Researcher: The target is a DUF2958 domain-containing protein from Bacteroidales: MELLTEEIISKFENHPIGSQAGKGLEAEVLVKYFNPCGAGTWLITEAEREGDDWRLFGFCHIFEWEWGYLMLSDLEAIQLPFGLTIERDLYTTKRYVRDFISTDK

The starting design is an 88-residue minibinder: PSPPEILEAVVAEIMKKVEKVMPELEEEQFQLQMRAIGRRIIELVKQGNSEEEILAGVKEVASMFDDPKLHWLLLMEFSKELIRRLLQ

Predicted starting complex, target first:
Amino acid sequence: MELLTEEIISKFENHPIGSQAGKGLEAEVLVKYFNPCGAGTWLITEAEREGDDWRLFGFCHIFEWEWGYLMLSDLEAIQLPFGLTIERDLYTTKRYVRDFISTDK
Amino acid sequence: PSPPEILEAVVAEIMKKVEKVMPELEEEQFQLQMRAIGRRIIELVKQGNSEEEILAGVKEVASMFDDPKLHWLLLMEFSKELIRRLLQ
């Protein structure tokens, strides 16, 4: 699955690194990436071009939720069984980080 | 119905079986997992792969989880039903 679209690139350009500083769980999620085969959820809130790549910042869960940086190419390089790759969540209507970690809904 | 419409229908049918036994967050992740697997199944059916070949691949994915009973059975049931409808 493609991890970038023109819509996502527009969101990234409008939310550079630091643009949501201080918001914490109230930060707007620009895109959710996830591992369909196991652990890994990435709630991206800020991004900035780095050469032909993107530096991403978000609230991420592998073993526990934590804020961190990653490169988009690191997600693109992950190869999973059955020809699967890291996916974009196309179905969520949630908007803020707090909404994605809530058990209420 | 189109392959994406068939996929969503089968996802919904499987979720009726799990609504009372999974936490809400696990339900969302399971739906996303079924959709990712289902899109791959649609591609492989289009390429002429057999049900047997496709299910062997799904078994590999399912074996990566620590909950081998319910999760495994549901993924296999989902995959078999999706393939059946795509081949009709």

How does it sit on the target?

Modeller: Mainly through its second and third helices. Helix 2 runs across target Phe34, Pro36 and Tyr91, forming salt bridges to target Glu87 and Lys94. Both helices gather around Phe82 in a target loop, and helix 3 also covers target Cys37 and Pro81. All the structures and outcomes we discuss are computed predictions, with no confirmation by experiment.

Researcher: What does L44E do in the first round?

Modeller: Binder Leu44, in helix 2, lies against target Phe82. With glutamate, predicted affinity increases greatly, and this variant becomes the parent, the design on which further substitutions are made. Glu44 still touches Phe82, so the contacts don't explain the gain. A partly exposed position may prefer a charged tip.

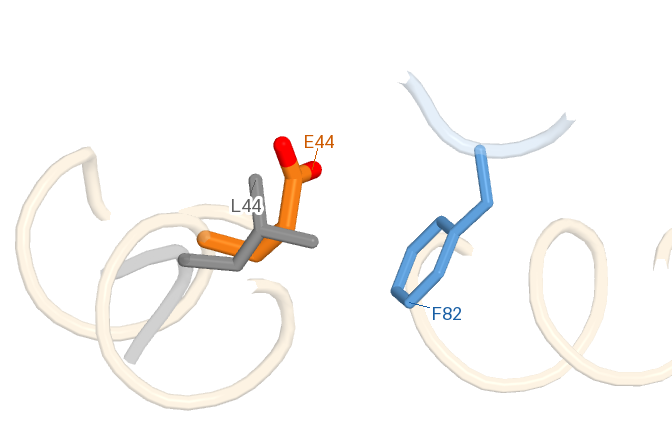
L44E beside target Phe82, with the old side chain gray, the new one orange and target residues blue. Here and below, any dashes link polar atoms that lie close in one sampled model; the text counts only contacts that most of the models share.

Researcher: And R35E, in the same helix?

Modeller: Binder Arg35 rests on target Tyr91. The substitution is expected to reduce affinity, so the parent stays. Glutamate still meets the tyrosine, but binder Glu8 loses its hydrogen bond to it. Arginine may hold that ring in a better position.

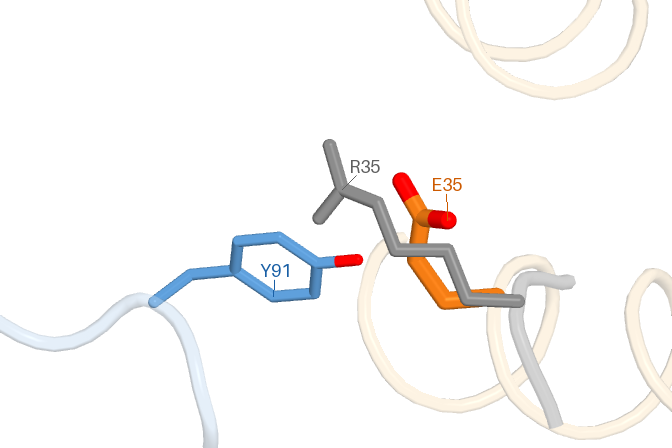
R35E with target Tyr91.

Researcher: What about E60D, in helix 3?

Modeller: Binder Glu60 sits against target Pro81. Predicted affinity is essentially unchanged, and the parent keeps glutamate. The shorter aspartate hardly reaches the proline, suggesting that this contact contributes little.

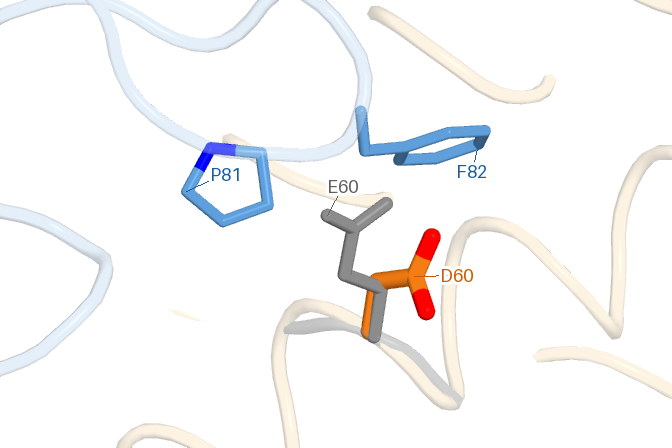
E60D with target Pro81 and Phe82.

Researcher: How does R35N fare?

Modeller: This again replaces the arginine lying on target Tyr91. The variant is less likely to bind, by the model, and is set aside. Asparagine touches the tyrosine and hydrogen-bonds to it, while the bond from binder Glu8 disappears. The new bond apparently cannot make up for what arginine provided.

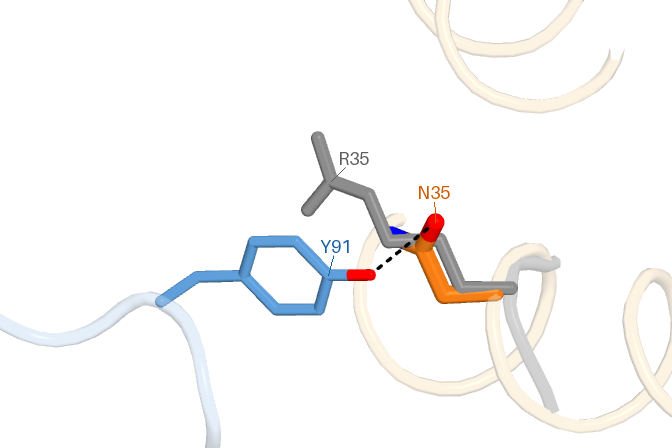
R35N with target Tyr91.

Researcher: What happens with V58Y?

Modeller: Val58, in binder helix 3, is among the side chains surrounding target Phe82. Predicted affinity decreases sharply, so valine stays. Tyrosine still contacts Phe82 and binder Gln33 gains contact with target Pro36, but binder Val61 parts from target Leu84. The large ring probably crowds a closely fitted hydrophobic patch.

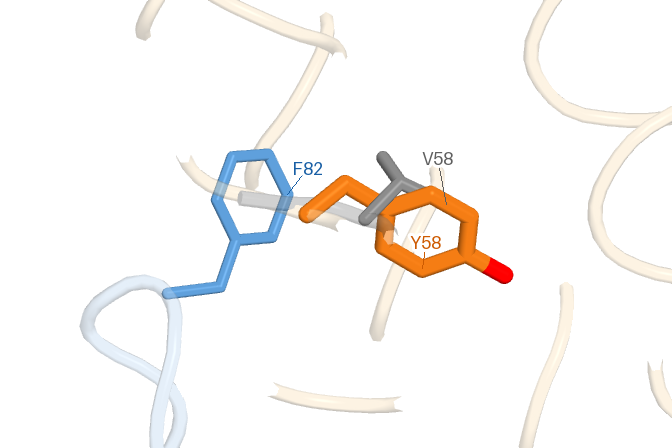
V58Y with target Phe82.

Researcher: Back in helix 2, what about L32N?

Modeller: Binder Leu32 spans Phe34 and Asp89 on the target's strands. Expected affinity holds about level, and leucine is retained. Asparagine keeps the Phe34 contact and hydrogen-bonds to Asp89, while binder Glu8 settles against target Tyr91. The polar bond may offset the loss of hydrophobic surface.

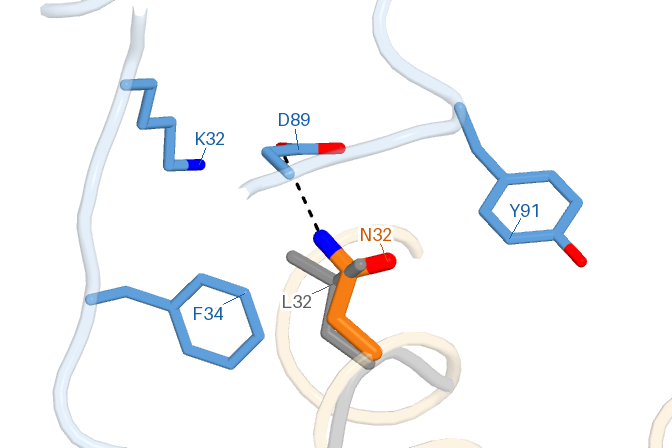
L32N with target Lys32, Phe34, Asp89 and Tyr91.

Researcher: And L32V?

Modeller: Starting from the same leucine, on target Phe34 and Asp89, this is expected to reduce affinity greatly and is dropped. Valine touches Phe34 but no longer Asp89. It is shorter than leucine or asparagine and branches nearer the backbone, so it probably lacks the reach.

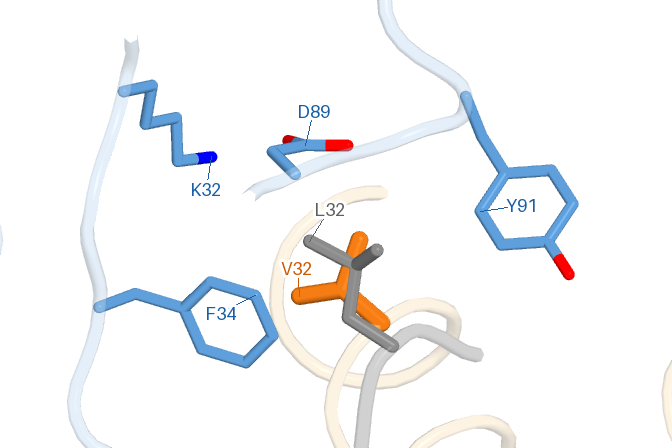
L32V with target Lys32, Phe34, Asp89 and Tyr91.

Researcher: What does L32F give?

Modeller: An aromatic ring replaces the leucine bridging target Phe34 and Asp89. The design is far less likely to bind, by the model, and the parent stands. No reliable placement of the binder emerges, so new contacts can't be described. The ring may be too bulky for this space.

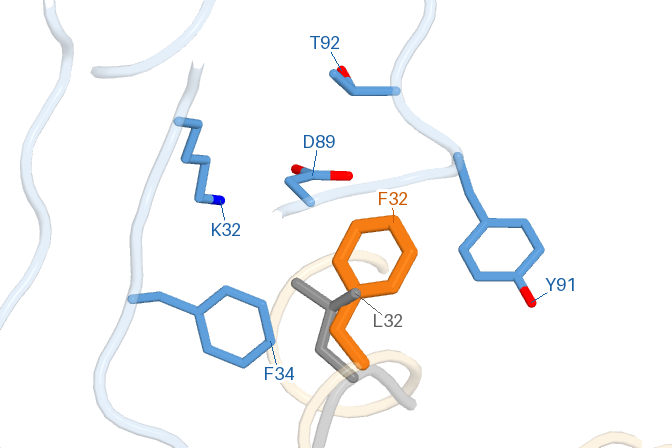
L32F with target Lys32, Phe34, Asp89, Tyr91 and Thr92.

Researcher: How about E44K?

Modeller: The parent's Glu44 touches target Phe82. Reversing its charge is expected to enhance affinity greatly, and Lys44 is carried forward. Lysine also lies against Phe82, while contacts change farther along the helix. Binder Leu32 reaches target Tyr91, and binder Ala36 leaves target Glu87. Binder Gln33 now rests on target Pro36, trading a hydrogen bond to that residue's backbone for one to the backbone of target Asn35. Lysine's long hydrocarbon stem may cover the Phe82 ring while its charge stays in water, something leucine cannot offer and glutamate does with less reach.

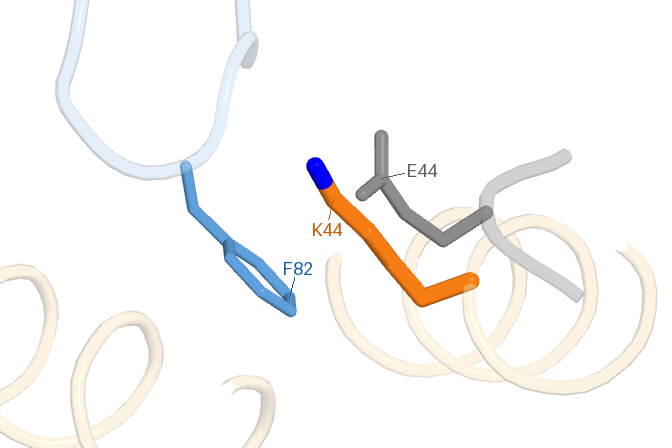
E44K with target Phe82.

Researcher: On that parent, what does Q33T do?

Modeller: Binder Gln33 contacts target Phe34 and Pro36 and hydrogen-bonds to the target backbone at Asn35 and Gly38. Predicted affinity decreases, so glutamine remains. Threonine touches Pro36 and bonds to its backbone. Binder Gln29 picks up the bond to Asn35, but binder Leu32 loses target Tyr91. Threonine seems too short to engage as much of the loop.

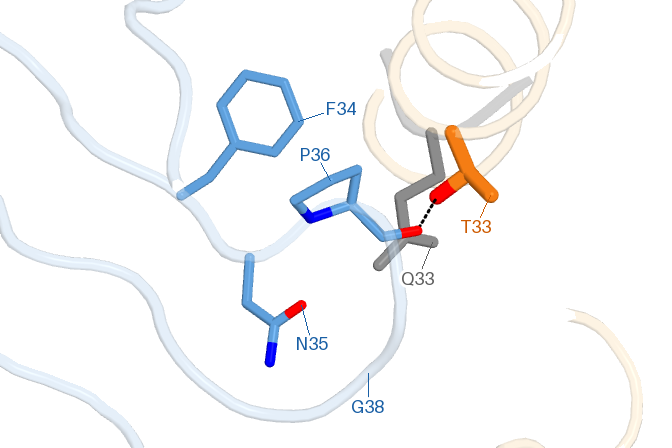
Q33T with target Phe34, Asn35, Pro36 and Gly38.

Researcher: And the round with R35P?

Modeller: Proline takes the place of the arginine on target Tyr91. Predicted affinity decreases steeply, and the variant is discarded. The tyrosine contact survives and binder Ala36 regains target Glu87, but binder Leu32 loses Tyr91 and binder Gln33 loses its bonds to the target backbone. Proline lacks the backbone hydrogen a helix relies on, so it probably distorts helix 2.

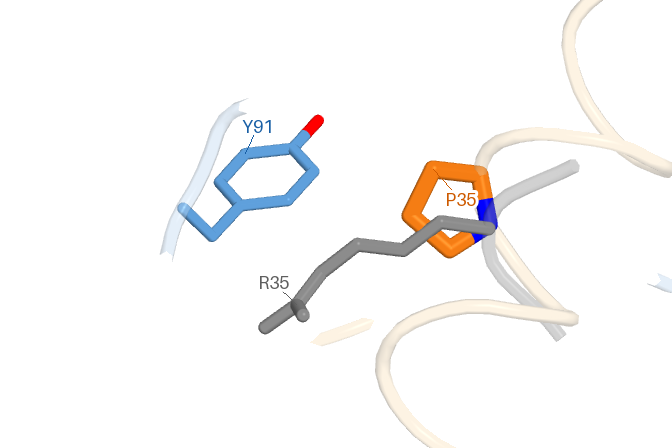
R35P with target Tyr91.

Researcher: What comes of Q29W?

Modeller: Gln29, in binder helix 2, hydrogen-bonds to target Thr41. Tryptophan makes the design less likely to bind, by the model, and isn't kept. It lies on target Pro36 and Gly38 and bonds to the backbone of target Asn35. Binder Gln33 gives up its own Asn35 bond and its packing against Pro36, bonding to the Pro36 backbone instead, and binder Leu32 loses target Tyr91. The ring appears to compete with Gln33 for the loop.

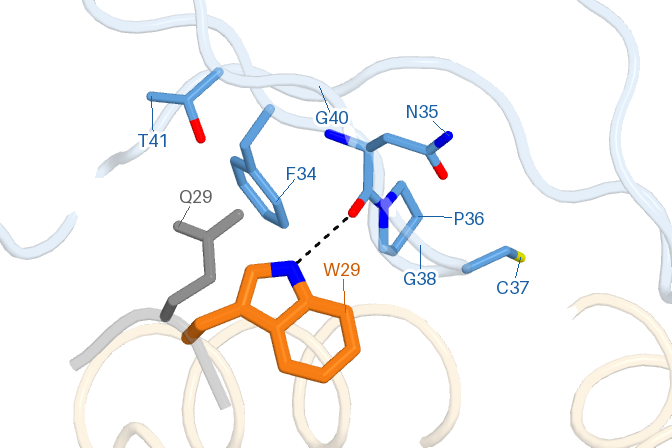
Q29W with target Asn35, Pro36, Gly38, Thr41 and their neighbours.

Researcher: What about E27A?

Modeller: Glu27, also in binder helix 2, has no lasting contact with the target. Predicted affinity increases, and this becomes the parent. Alanine makes no lasting contact either, but binder Glu24 now meets target Thr103, and binder Leu25 meets target Ile101 and Ser102. Binder Ile37 comes away from target Phe82. The effect is presumably indirect: alanine favors helices and may steady this stretch beside the target's C-terminal tail.

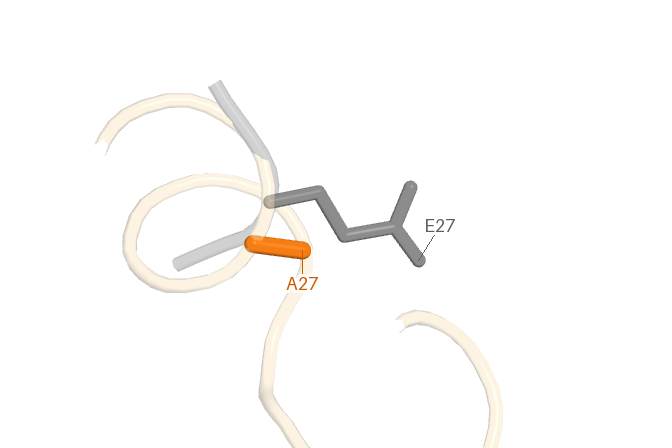
E27A, with no target residue near enough to be drawn.

Researcher: How does M64V turn out?

Modeller: Met64, in binder helix 3, touches Cys37 and Pro81 on separate target loops. The substitution is expected to reduce affinity, so methionine stays. Valine keeps only Cys37, probably because it is too short to bridge the loops.

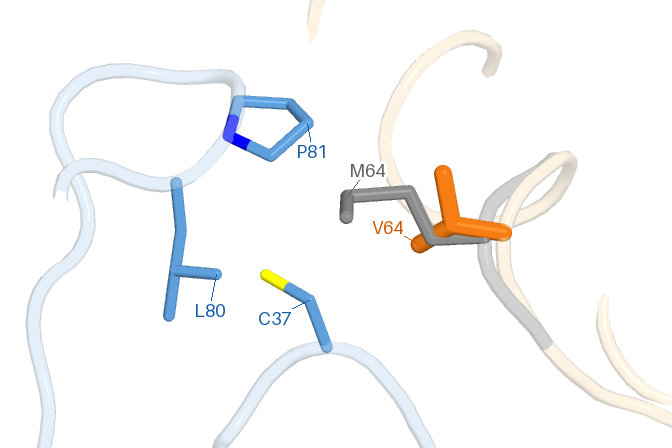
M64V with target Cys37, Leu80 and Pro81.

Researcher: And R40Y?

Modeller: Arg40, in binder helix 2, lies along target Phe82, Gly83 and Leu84 and hydrogen-bonds to the Phe82 backbone. By the model, the variant is less likely to bind, leaving the parent in place. Tyrosine covers the same residues but bonds to the Gly83 backbone instead. Flexible, charged arginine may suit this loop's carbonyls better than a rigid ring does.

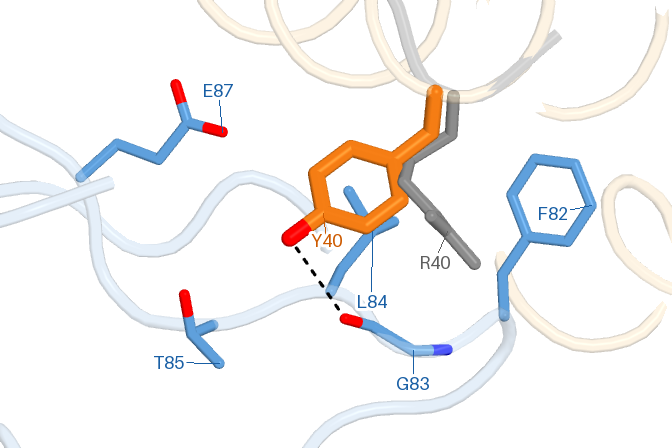
R40Y with target Phe82, Gly83, Leu84, Thr85 and Glu87.

Researcher: What is the effect of A36K?

Modeller: Ala36, in binder helix 2, sits against target Pro36. Predicted affinity decreases by a wide margin, and alanine is retained. Lysine contacts target Phe34, Pro36 and Glu87, forming a salt bridge with the last, but the binder shifts and its Arg39 loses its own bridge to Glu87. There is probably too little room here for a long side chain.

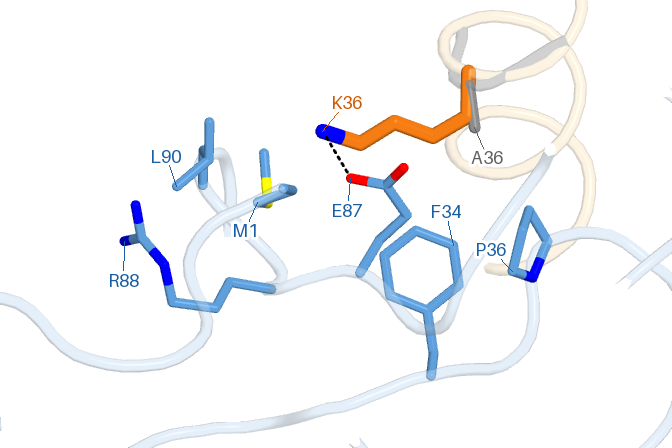
A36K with target Phe34, Pro36, Glu87 and nearby residues.

Researcher: What does E24L do?

Modeller: Glu24, early in binder helix 2, contacts target Thr103. The design is about as likely to bind as before, by the model, and the parent is unchanged. Leucine only grazes target Thr103 and Asp104, while binder Ile37 returns to target Phe82. This peripheral side chain seems to matter little.

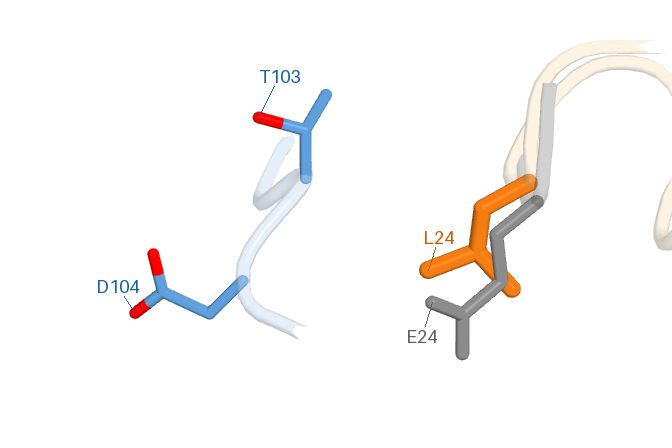
E24L with target Thr103 and Asp104.

Researcher: And E60I?

Modeller: This replaces the binder glutamate next to target Pro81. It is expected to reduce affinity and is not adopted. Isoleucine still touches the proline and binder Ile37 regains target Phe82, so the contacts offer no clear cause. Since aspartate was tolerated, an acidic or polar group may count for more here than packing.

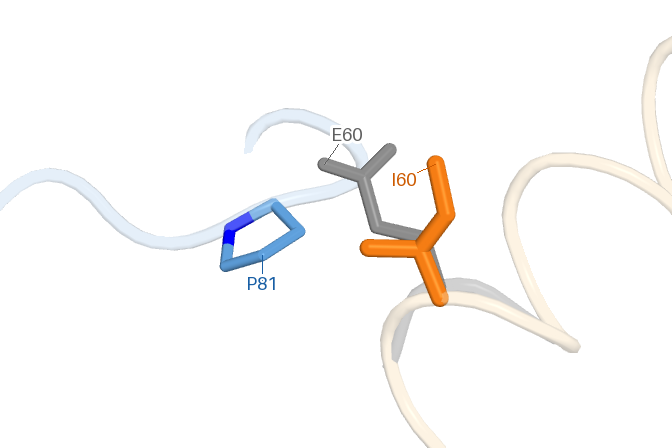
E60I with target Pro81.

Researcher: Which design comes out best overall?

Modeller: The one carrying E27A and L44K relative to the start: PSPPEILEAVVAEIMKKVEKVMPELEAEQFQLQMRAIGRRIIEKVKQGNSEEEILAGVKEVASMFDDPKLHWLLLMEFSKELIRRLLQ

Its predicted affinity is far higher than the starting design's, and its interface is modelled with confidence.

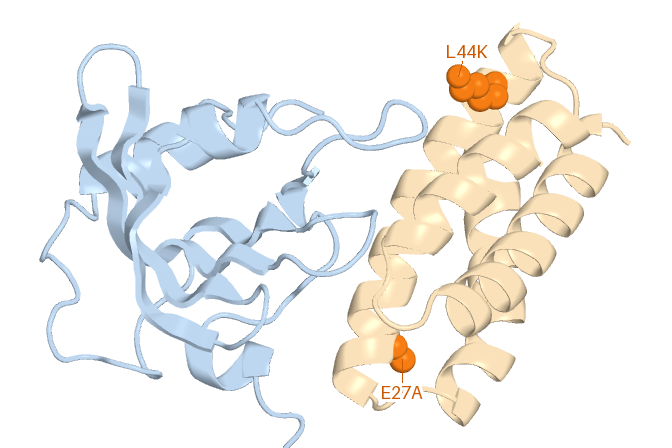
The whole final complex, with the target pale blue, the binder pale orange and side chains that differ from the start as orange spheres.

Researcher: What does this target want from a binder, then?

Modeller: The predictions favor a snug hydrophobic seat for target Phe82, formed by binder Ile41, Ile54, Val58 and Val61 and flanked by the long, positively charged Arg40 and Lys44. Nearby, they favor methionine at binder position 64, spanning target Cys37 and Pro81, and an acidic residue at 60.

Along binder helix 2, they favor Gln29 and Gln33 for hydrogen bonds to target Thr41 and the Asn35 to Gly38 loop, and Arg35 against target Tyr91. Binder position 32 suits a medium side chain, leucine or asparagine, that reaches both target Phe34 and Asp89. Alanine is preferred at 27, off the interface, and at 36, where it leaves binder Arg39 paired with target Glu87.

On the binder, the predictions argue against added bulk at 29, 32, 36 and 58, short branched side chains at 32, 33 and 64, and proline at 35. They also disfavor new contacts that come at the cost of a neighbour's existing ones.